Interviewer: The target is a GNAT family N-acetyltransferase from unclassified Acidocella.

Target sequence: MSLTARRAAAADAALLLRLSRDFHLEDGSPLDAAAEATIAHVAAGEPLAPAYILELDGETAGFFILTLGYSVENGGADGFIDDLYLRPELRGRGLGRRAVELAIAAARELGIRALLLEVEAPNQRAYDLYRKMGFTDTKRRLLRQVIAAD

Starting nanobody, numbered sequentially: QVQLVESGGGVVQPGRSLRLSCAASGSISSFHSIGWYRQAPGKQRELVASINVAEDTANYADSVKGRFTISRDNSKNTMYLQMNSLKPEDTAVYYCYALTYPLRRSFIDDDGEYWGQGTQVTVSS

Computed backbone of the complex, before any changes:
């Protein structure tokens, strides 16, 4: 009955890829070949993107990936919860909150001073849960520009 | 507060076809993604197919690509799974699902995540 996290290693590459495929397929945003290669690199130990396997009673429950940065505003190392996934049969049981707690603990071990995440603007319930967990609203918009390779 | 109800399951011989339906009590055009999972006895749920609603694109697991087709009819608030060339390994309970929000950055509050009760598909000779 206890969810745990362990740092993914190179031996977990196939597992992480299977979980990531299911996650992105369910989300309607399937991985392309470049994204799949990136997952393999992450499993092999990409220092900017540590990945963790979530386990419930010794069985695989999901994963999360942190992306690491260095922020003047946040006074040093910071991180983003880039992906967080629980297998669908484990959802609605409070384990997602536990998974975020494990991500915070991982961030602390990594020396991260601020951990960031995104929530969809209309998803008030998830926003309220994150606020109860200690996340604060930056009140900023996150904007993205795709930088094309030549 | 959307209900999803599957139908169309049954027992069929290998090589035959079956069409599953999933009727929603509300508009399916308002979701982020919709689709189907399946679960064989003693195994974890496995994603089968999905539709990204905004892009209107269908996506498939490798194990069913080329044999299964997911589709929807927004006027009937129903999605479908056409299953051709069925194999014994397709035997499972099939669940339809709908997500209100992108799964990547949200989780856990089941208000935005909806599941059907499941329909059994058995492929045997």
């Amino acid at each position: 009955m206890s969810l745990t996290a362990r740092r993914a290693a190179a031996a977990d590459a196939a597992l992480l890829l299977r979980l990531s495929r299911d996650f992105h397929l369910e989300d309607g945003s399937p991985l392309d070949a470049a994204a799949e290669a990136t997952i393999a690199h992450v499993a092999a130990g990409e220092p900017l993107a540590p990945a963790y396997i979530l386990e419930l009673d010794g069985e695989t429950a999901g994963f999360f990936i942190l992306t690491l940065g260095y922020s003047v505003e946040n006074g040093g190392a910071d991180g983003f919860i880039d992906d967080l996934y629980l297998r669908p049969e484990l959802r609605g049981r409070g384990l997602g909150r536990r998974a975020v707690e494990l991500a915070i603990a991982a961030a602390r071990e990594l020396g991260i001073r601020a951990l960031l995440l995104e929530v969809e603007a209309p998803n008030q319930r998830a926003y309220d849960l994150y606020r109860k967990m200690g996340f604060t609203d930056t009140k900023r918009r996150l904007l993205r520009q795709v930088i094309a390779a030549d | 507060q959307v209900q999803l109800v599957e139908s169309g399951g049954g027992v069929v011989q290998p090589g035959r076809s079956l069409r599953l339906s999933c009727a929603a009590s509300g508009s399916i055009s308002s979701f982020h993604s919709i689709g189907w999972y399946r679960q064989a006895p003693g195994k974890q749920r496995e994603l089968v197919a999905s539709i990204n609603v905004a892009e209107d694109t269908a996506n498939y697991a490798d194990s069913v690509k080329g044999r299964f087709t997911i589709s929807r009819d927004n006027s009937k608030n129903t999605m479908y799974l056409q299953m051709n060339s069925l194999k014994p390994e397709d035997t499972a309970v099939y669940y339809c699902y709908a997500l209100t929000y992108p799964l990547r950055r949200s989780f856990i509050d089941d208000d935005g995540e909806y599941w059907g009760q499941g329909t059994q598909v058995t492929v045997s000779s």

Designer: Every structure and binding outcome here is computed, not measured.

Interviewer: Is L99→N in the binder's CDR3 a gain or a loss?

Designer: Neither, by prediction, so leucine stays. It rests against target E26, whereas asparagine hydrogen-bonds to that glutamate. A similarly sized polar group seems an even trade.

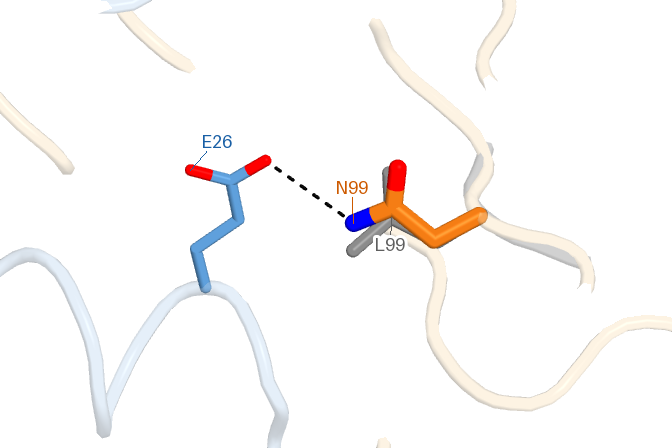
L99→N beside target E26, with the old side chain gray, the new one orange and target residues blue. Throughout, dashed lines are the polar contacts of just the one model drawn; the text counts only contacts that most of the models share.

Interviewer: Should L99→Y go into affinity maturation?

Designer: No, it is predicted to undermine binding. Tyrosine keeps the packing and adds hydrogen bonds to target E26 and R91, but binder framework R45 loses contacts with target P88 and E89. The larger ring may disturb the neighboring fit.

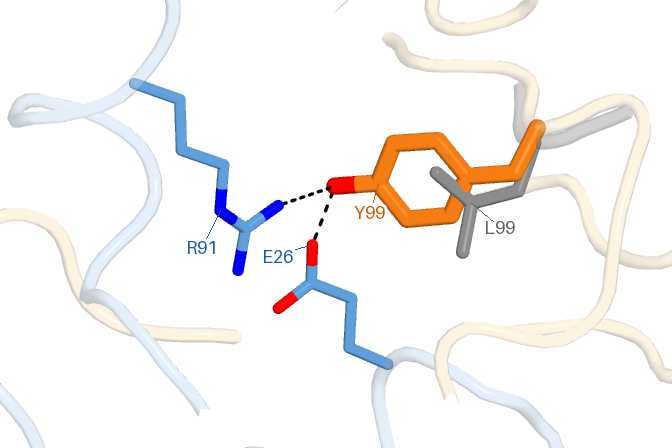
L99→Y with target E26 and R91.

Interviewer: What is the expected effect of S33→Q in CDR1?

Designer: It is expected to diminish binding. Serine hydrogen-bonds to the target's E26 backbone, and glutamine also reaches that of L25. However, binder H32 and N52 lose packing against target D27 and G28, suggesting the longer side chain crowds them.

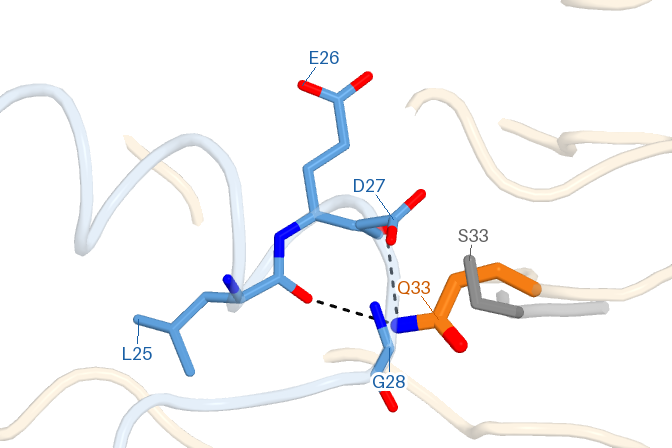
S33→Q with target L25, E26, D27 and G28.

Interviewer: Tell me whether R104→G, S106→T and I108→L together affect binding.

Designer: Predicted binding improves, and all three CDR3 substitutions enter the parent sequence. Glycine gives up arginine's salt bridge to target D82, and position 106 goes from grazing the target to no steady contact. Leucine extends isoleucine's contact with target G96 to R97, L129 and Y130. Extra nonpolar burial or a more flexible loop could help, but no substitution is isolated.

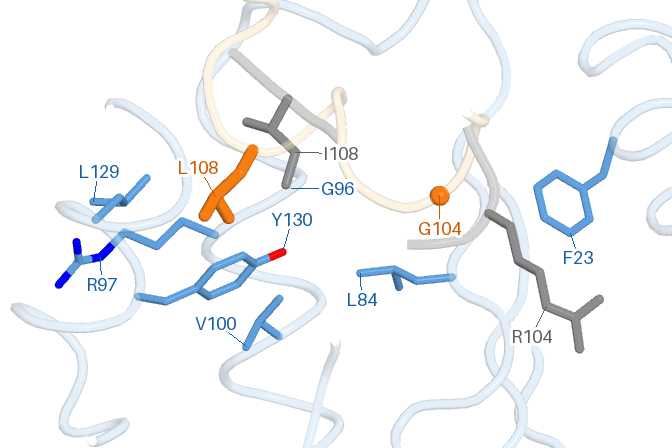
I108→L and R104→G with target F23, L84, G96, R97, L129 and Y130.

Interviewer: Do N59→T, L103→F and D110→S improve binding?

Designer: No, the model has it worsening. In CDR2, threonine adds target L25 to the existing P30 contact. In CDR3, S110 only skims target G92, where aspartate had no steady partner. Phenylalanine reaches target R91 but loses leucine's packing against E26 and D27. That may be the cost, though the effects cannot be separated.

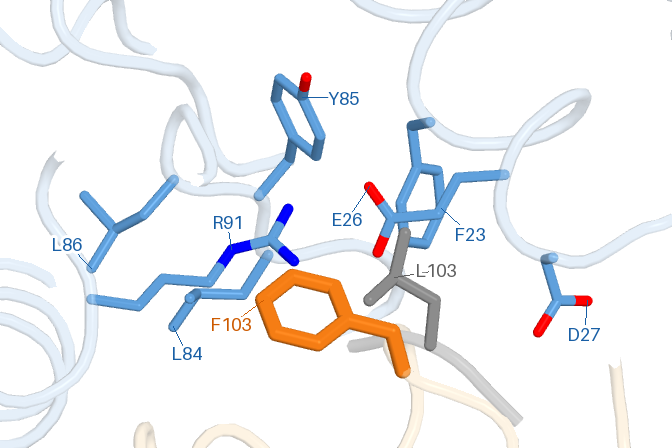
L103→F with target F23, E26, D27, Y85 and R91.

Interviewer: Are S33→A, P102→S and D111→G a gain or a loss?

Designer: A predicted wash, so the parent sequence stands. Alanine cannot make serine's hydrogen bond to the target's E26 backbone, while S102 keeps proline's contact with target E120 and bonds to D27. Position 111 just brushes target R125 either way. The changes may offset one another.

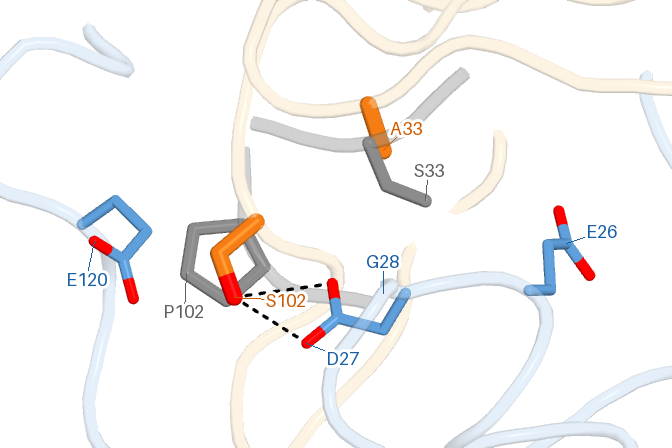
S33→A and P102→S with target E26, D27 and E120.

Interviewer: Should L108→F go into affinity maturation?

Designer: Yes, it boosts predicted binding and joins the parent sequence. Where leucine lies against target G96, R97, L129 and Y130, phenylalanine settles against L84, Y85, L86 and R91, making a backbone hydrogen bond with G92. Binder F107 gains target R97 and A126, and binder T106 bonds through its backbone to target Y130. The flat, nonpolar ring seems to let adjacent phenylalanines fill separate patches.

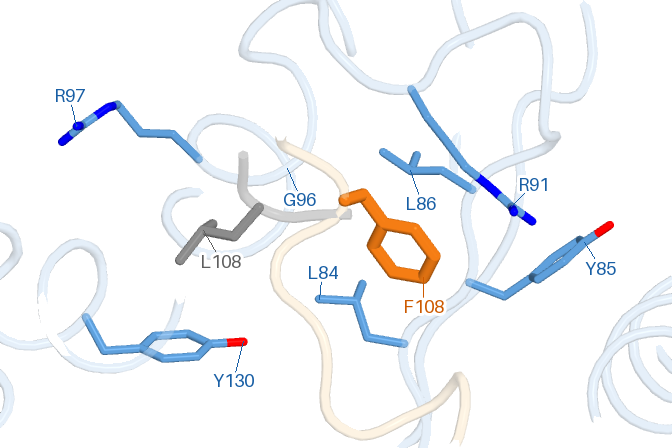
L108→F with target L84, Y85, L86, R91, G96, R97 and Y130.

Interviewer: What should we expect from F108→W?

Designer: Weaker predicted binding. Tryptophan leaves phenylalanine's site along target L84 to L86 and merely grazes A126. The bond from binder T106 to target Y130 goes too. The double ring is probably too bulky for that site.

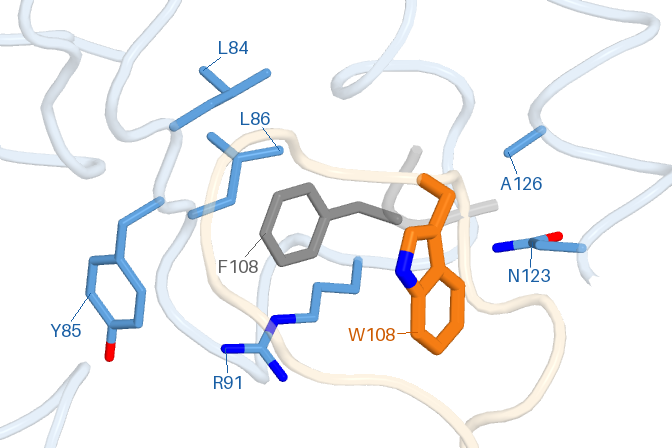
F108→W with target L84, Y85, L86, R91 and A126.

Interviewer: Tell me whether L99→F, F107→H and D111→E affect binding.

Designer: Predicted binding weakens sharply. Position 99 still meets target E26, and E111 forms a salt bridge with target R125 but lacks aspartate's bond to N123. Histidine abandons F107's largely nonpolar patch, including target A126, L129, Y130 and M133, for contacts around F23, E26 and R91. Vacating that patch is a plausible cause, though not an isolated one.

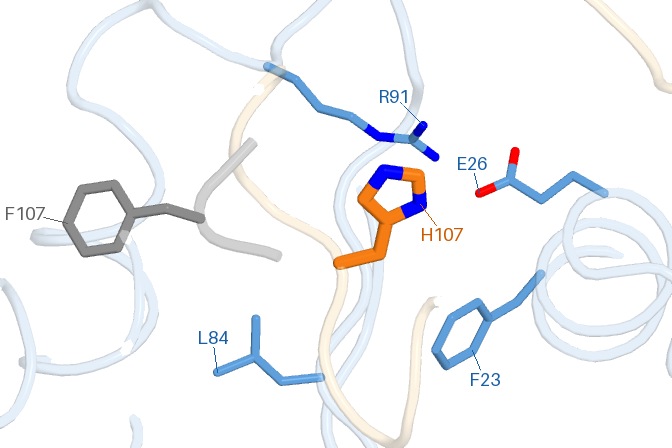
F107→H with target F23, E26, L84 and R91, the old binder laid onto the new pose.

Interviewer: Does D109→K in CDR3 improve binding?

Designer: No, the prediction is worse. Aspartate makes a salt bridge and a backbone hydrogen bond with target R125. Lysine loses both and lies against target G92, presumably because its positive charge is unwelcome beside arginine.

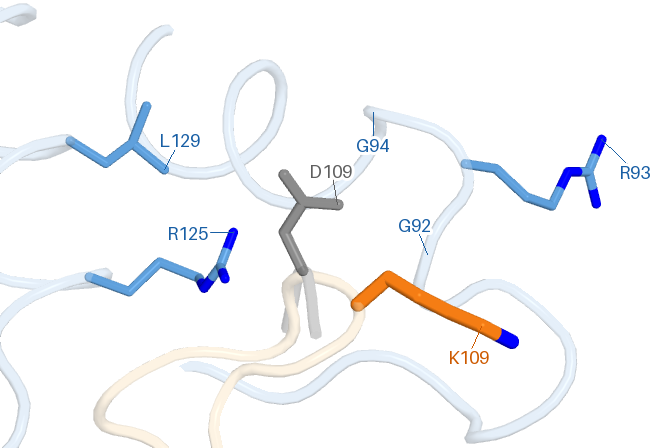
D109→K with target G92, R93, G94 and R125.

Interviewer: Is L99→V a gain or a loss?

Designer: A predicted loss. Valine hardly reaches target E26, and binder R105 loses its salt bridge to target E120. Taken with asparagine and tyrosine, this suggests position 99 needs roughly leucine's length.

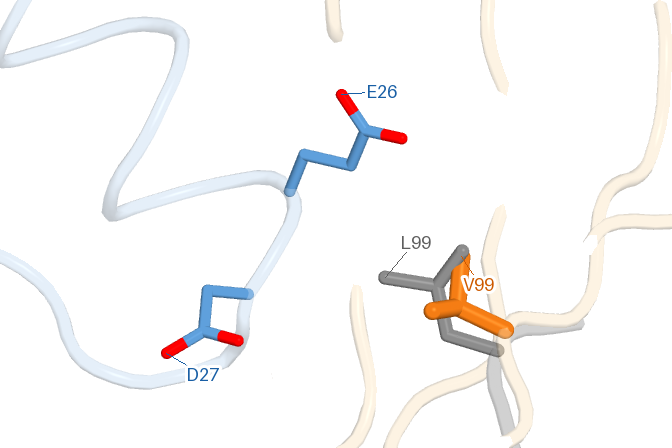
L99→V with target E26 and D27.

Interviewer: Should H32→N, S50→Y and F107→V go into affinity maturation?

Designer: No, they are predicted to undermine binding severely. In the parent sequence, CDR1's H32 hydrogen-bonds to target D27, CDR2's S50 bonds to the target's L25 backbone, and F107 covers the nonpolar patch. The variant has no reliable modelled placement, so contacts cannot tell us which substitution matters.

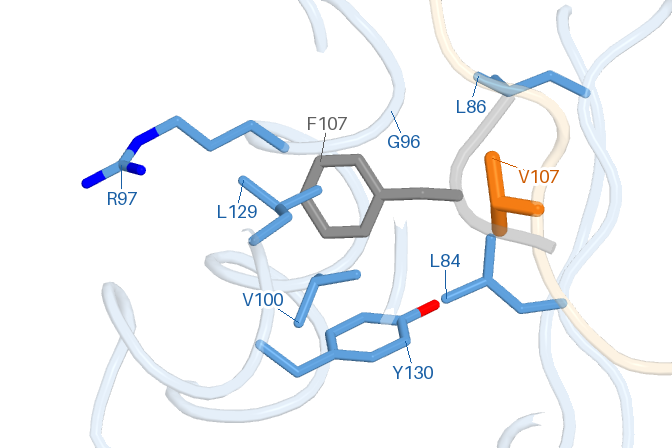
F107→V with target G96, R97, V100, L129 and Y130.

Interviewer: What is the expected effect of Y101→V, P102→H and F107→L in CDR3?

Designer: Binding is expected to diminish. Valine keeps target E120 but loses tyrosine's contacts with P122 and N123, while histidine adds hydrogen bonds to E120. Leucine retains target A126, L129 and Y130 but misses G96, R97 and M133. The new bonds apparently cannot compensate for the surface the two rings cover.

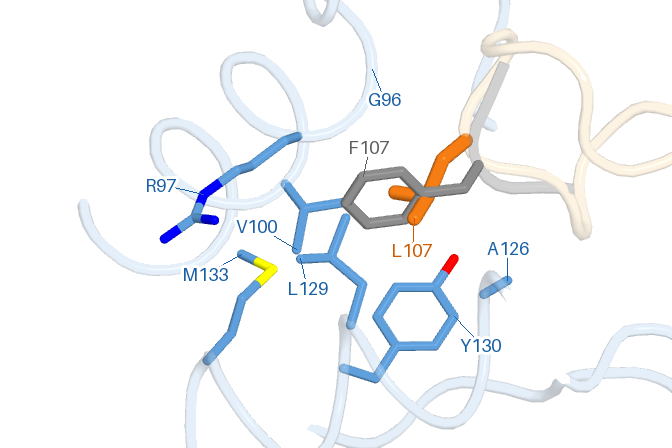
F107→L with target G96, R97, A126, L129, Y130 and M133.

Interviewer: Tell me whether Y101→K, F108→Y and D111→H affect binding.

Designer: Modelled binding weakens greatly, and the binder shifts position. K101 keeps only a faint touch on target N123, and H111 loses aspartate's hold on target N123, R125 and A126. Y108 moves from the target's L84 to L86 stretch to N123 and A126. Its hydroxyl may fit the former site poorly, but any of the three could drive the shift.

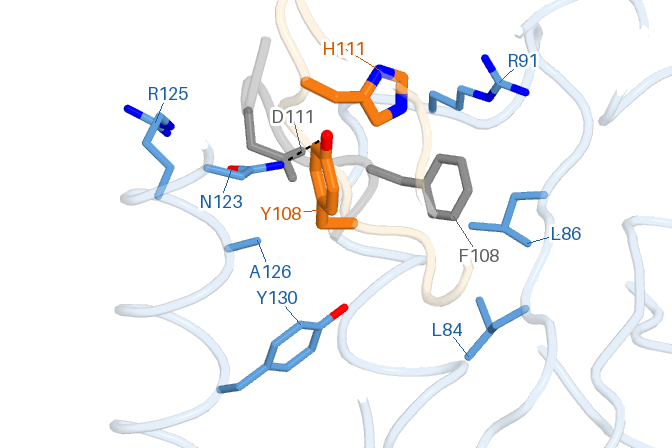
F108→Y and D111→H with target L84, L86, N123, R125 and A126.

Interviewer: Do S33→Q, G104→P and F107→T improve binding?

Designer: No, they make predicted binding much worse. Glutamine keeps the bond to the target's E26 backbone, but binder N52 again loses target G28. Proline, like glycine, makes little contact, though it may stiffen the loop. Threonine retains only target L129 from F107's patch. That loss probably compounds the cost glutamine shows alone.

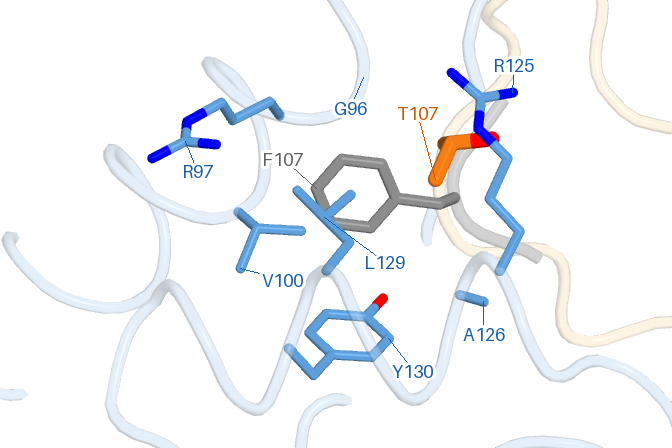
F107→T with target G96, R97, A126, L129 and Y130.

Interviewer: Is Y101→L a gain or a loss?

Designer: The prediction is a loss. Leucine still lies against target P122 and N123, but loses the E120 contact and the hydrogen bond to P122's backbone. Tyrosine's long ring and hydroxyl both seem useful here.

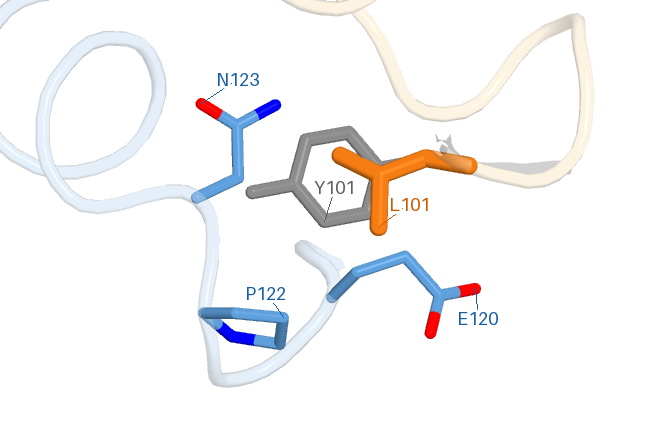
Y101→L with target E120, P122 and N123.

Interviewer: Which design comes out best?

Designer: The one carrying R104→G, S106→T and phenylalanine in place of I108. It has a confidently modelled interface and better predicted binding than the start.

Final sequence: QVQLVESGGGVVQPGRSLRLSCAASGSISSFHSIGWYRQAPGKQRELVASINVAEDTANYADSVKGRFTISRDNSKNTMYLQMNSLKPEDTAVYYCYALTYPLGRTFFDDDGEYWGQGTQVTVSS

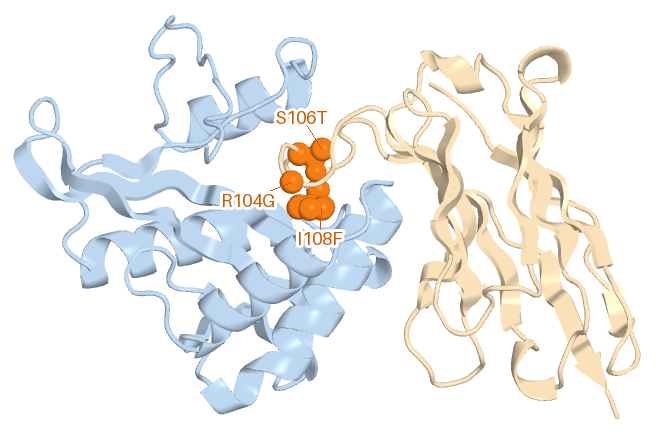
The whole final complex, with the target pale blue, the binder pale orange and side chains that differ from the start as orange spheres.

Interviewer: What does this target want from a binder?

Designer: The predictions favor a CDR3 with F108 against target L84 to L86 and R91, and F107 across the patch around target L129, Y130 and M133. Every variant replacing F107 fares worse, although each carries other substitutions. They also favor tyrosine at binder position 101, bonding to the target's P122 backbone, and an acidic residue at binder position 109, facing target R125.

Around target L25 to G28, where binder H32, Y37, S50, N52, Y97 and L103 also contribute, they favor a small side chain at binder position 33 and a leucine-sized one at 99. They argue against glutamine at 33, tyrosine or valine at 99, tryptophan at 108 and lysine at 109. Added hydrogen bonds offer little predicted benefit when existing packing is lost.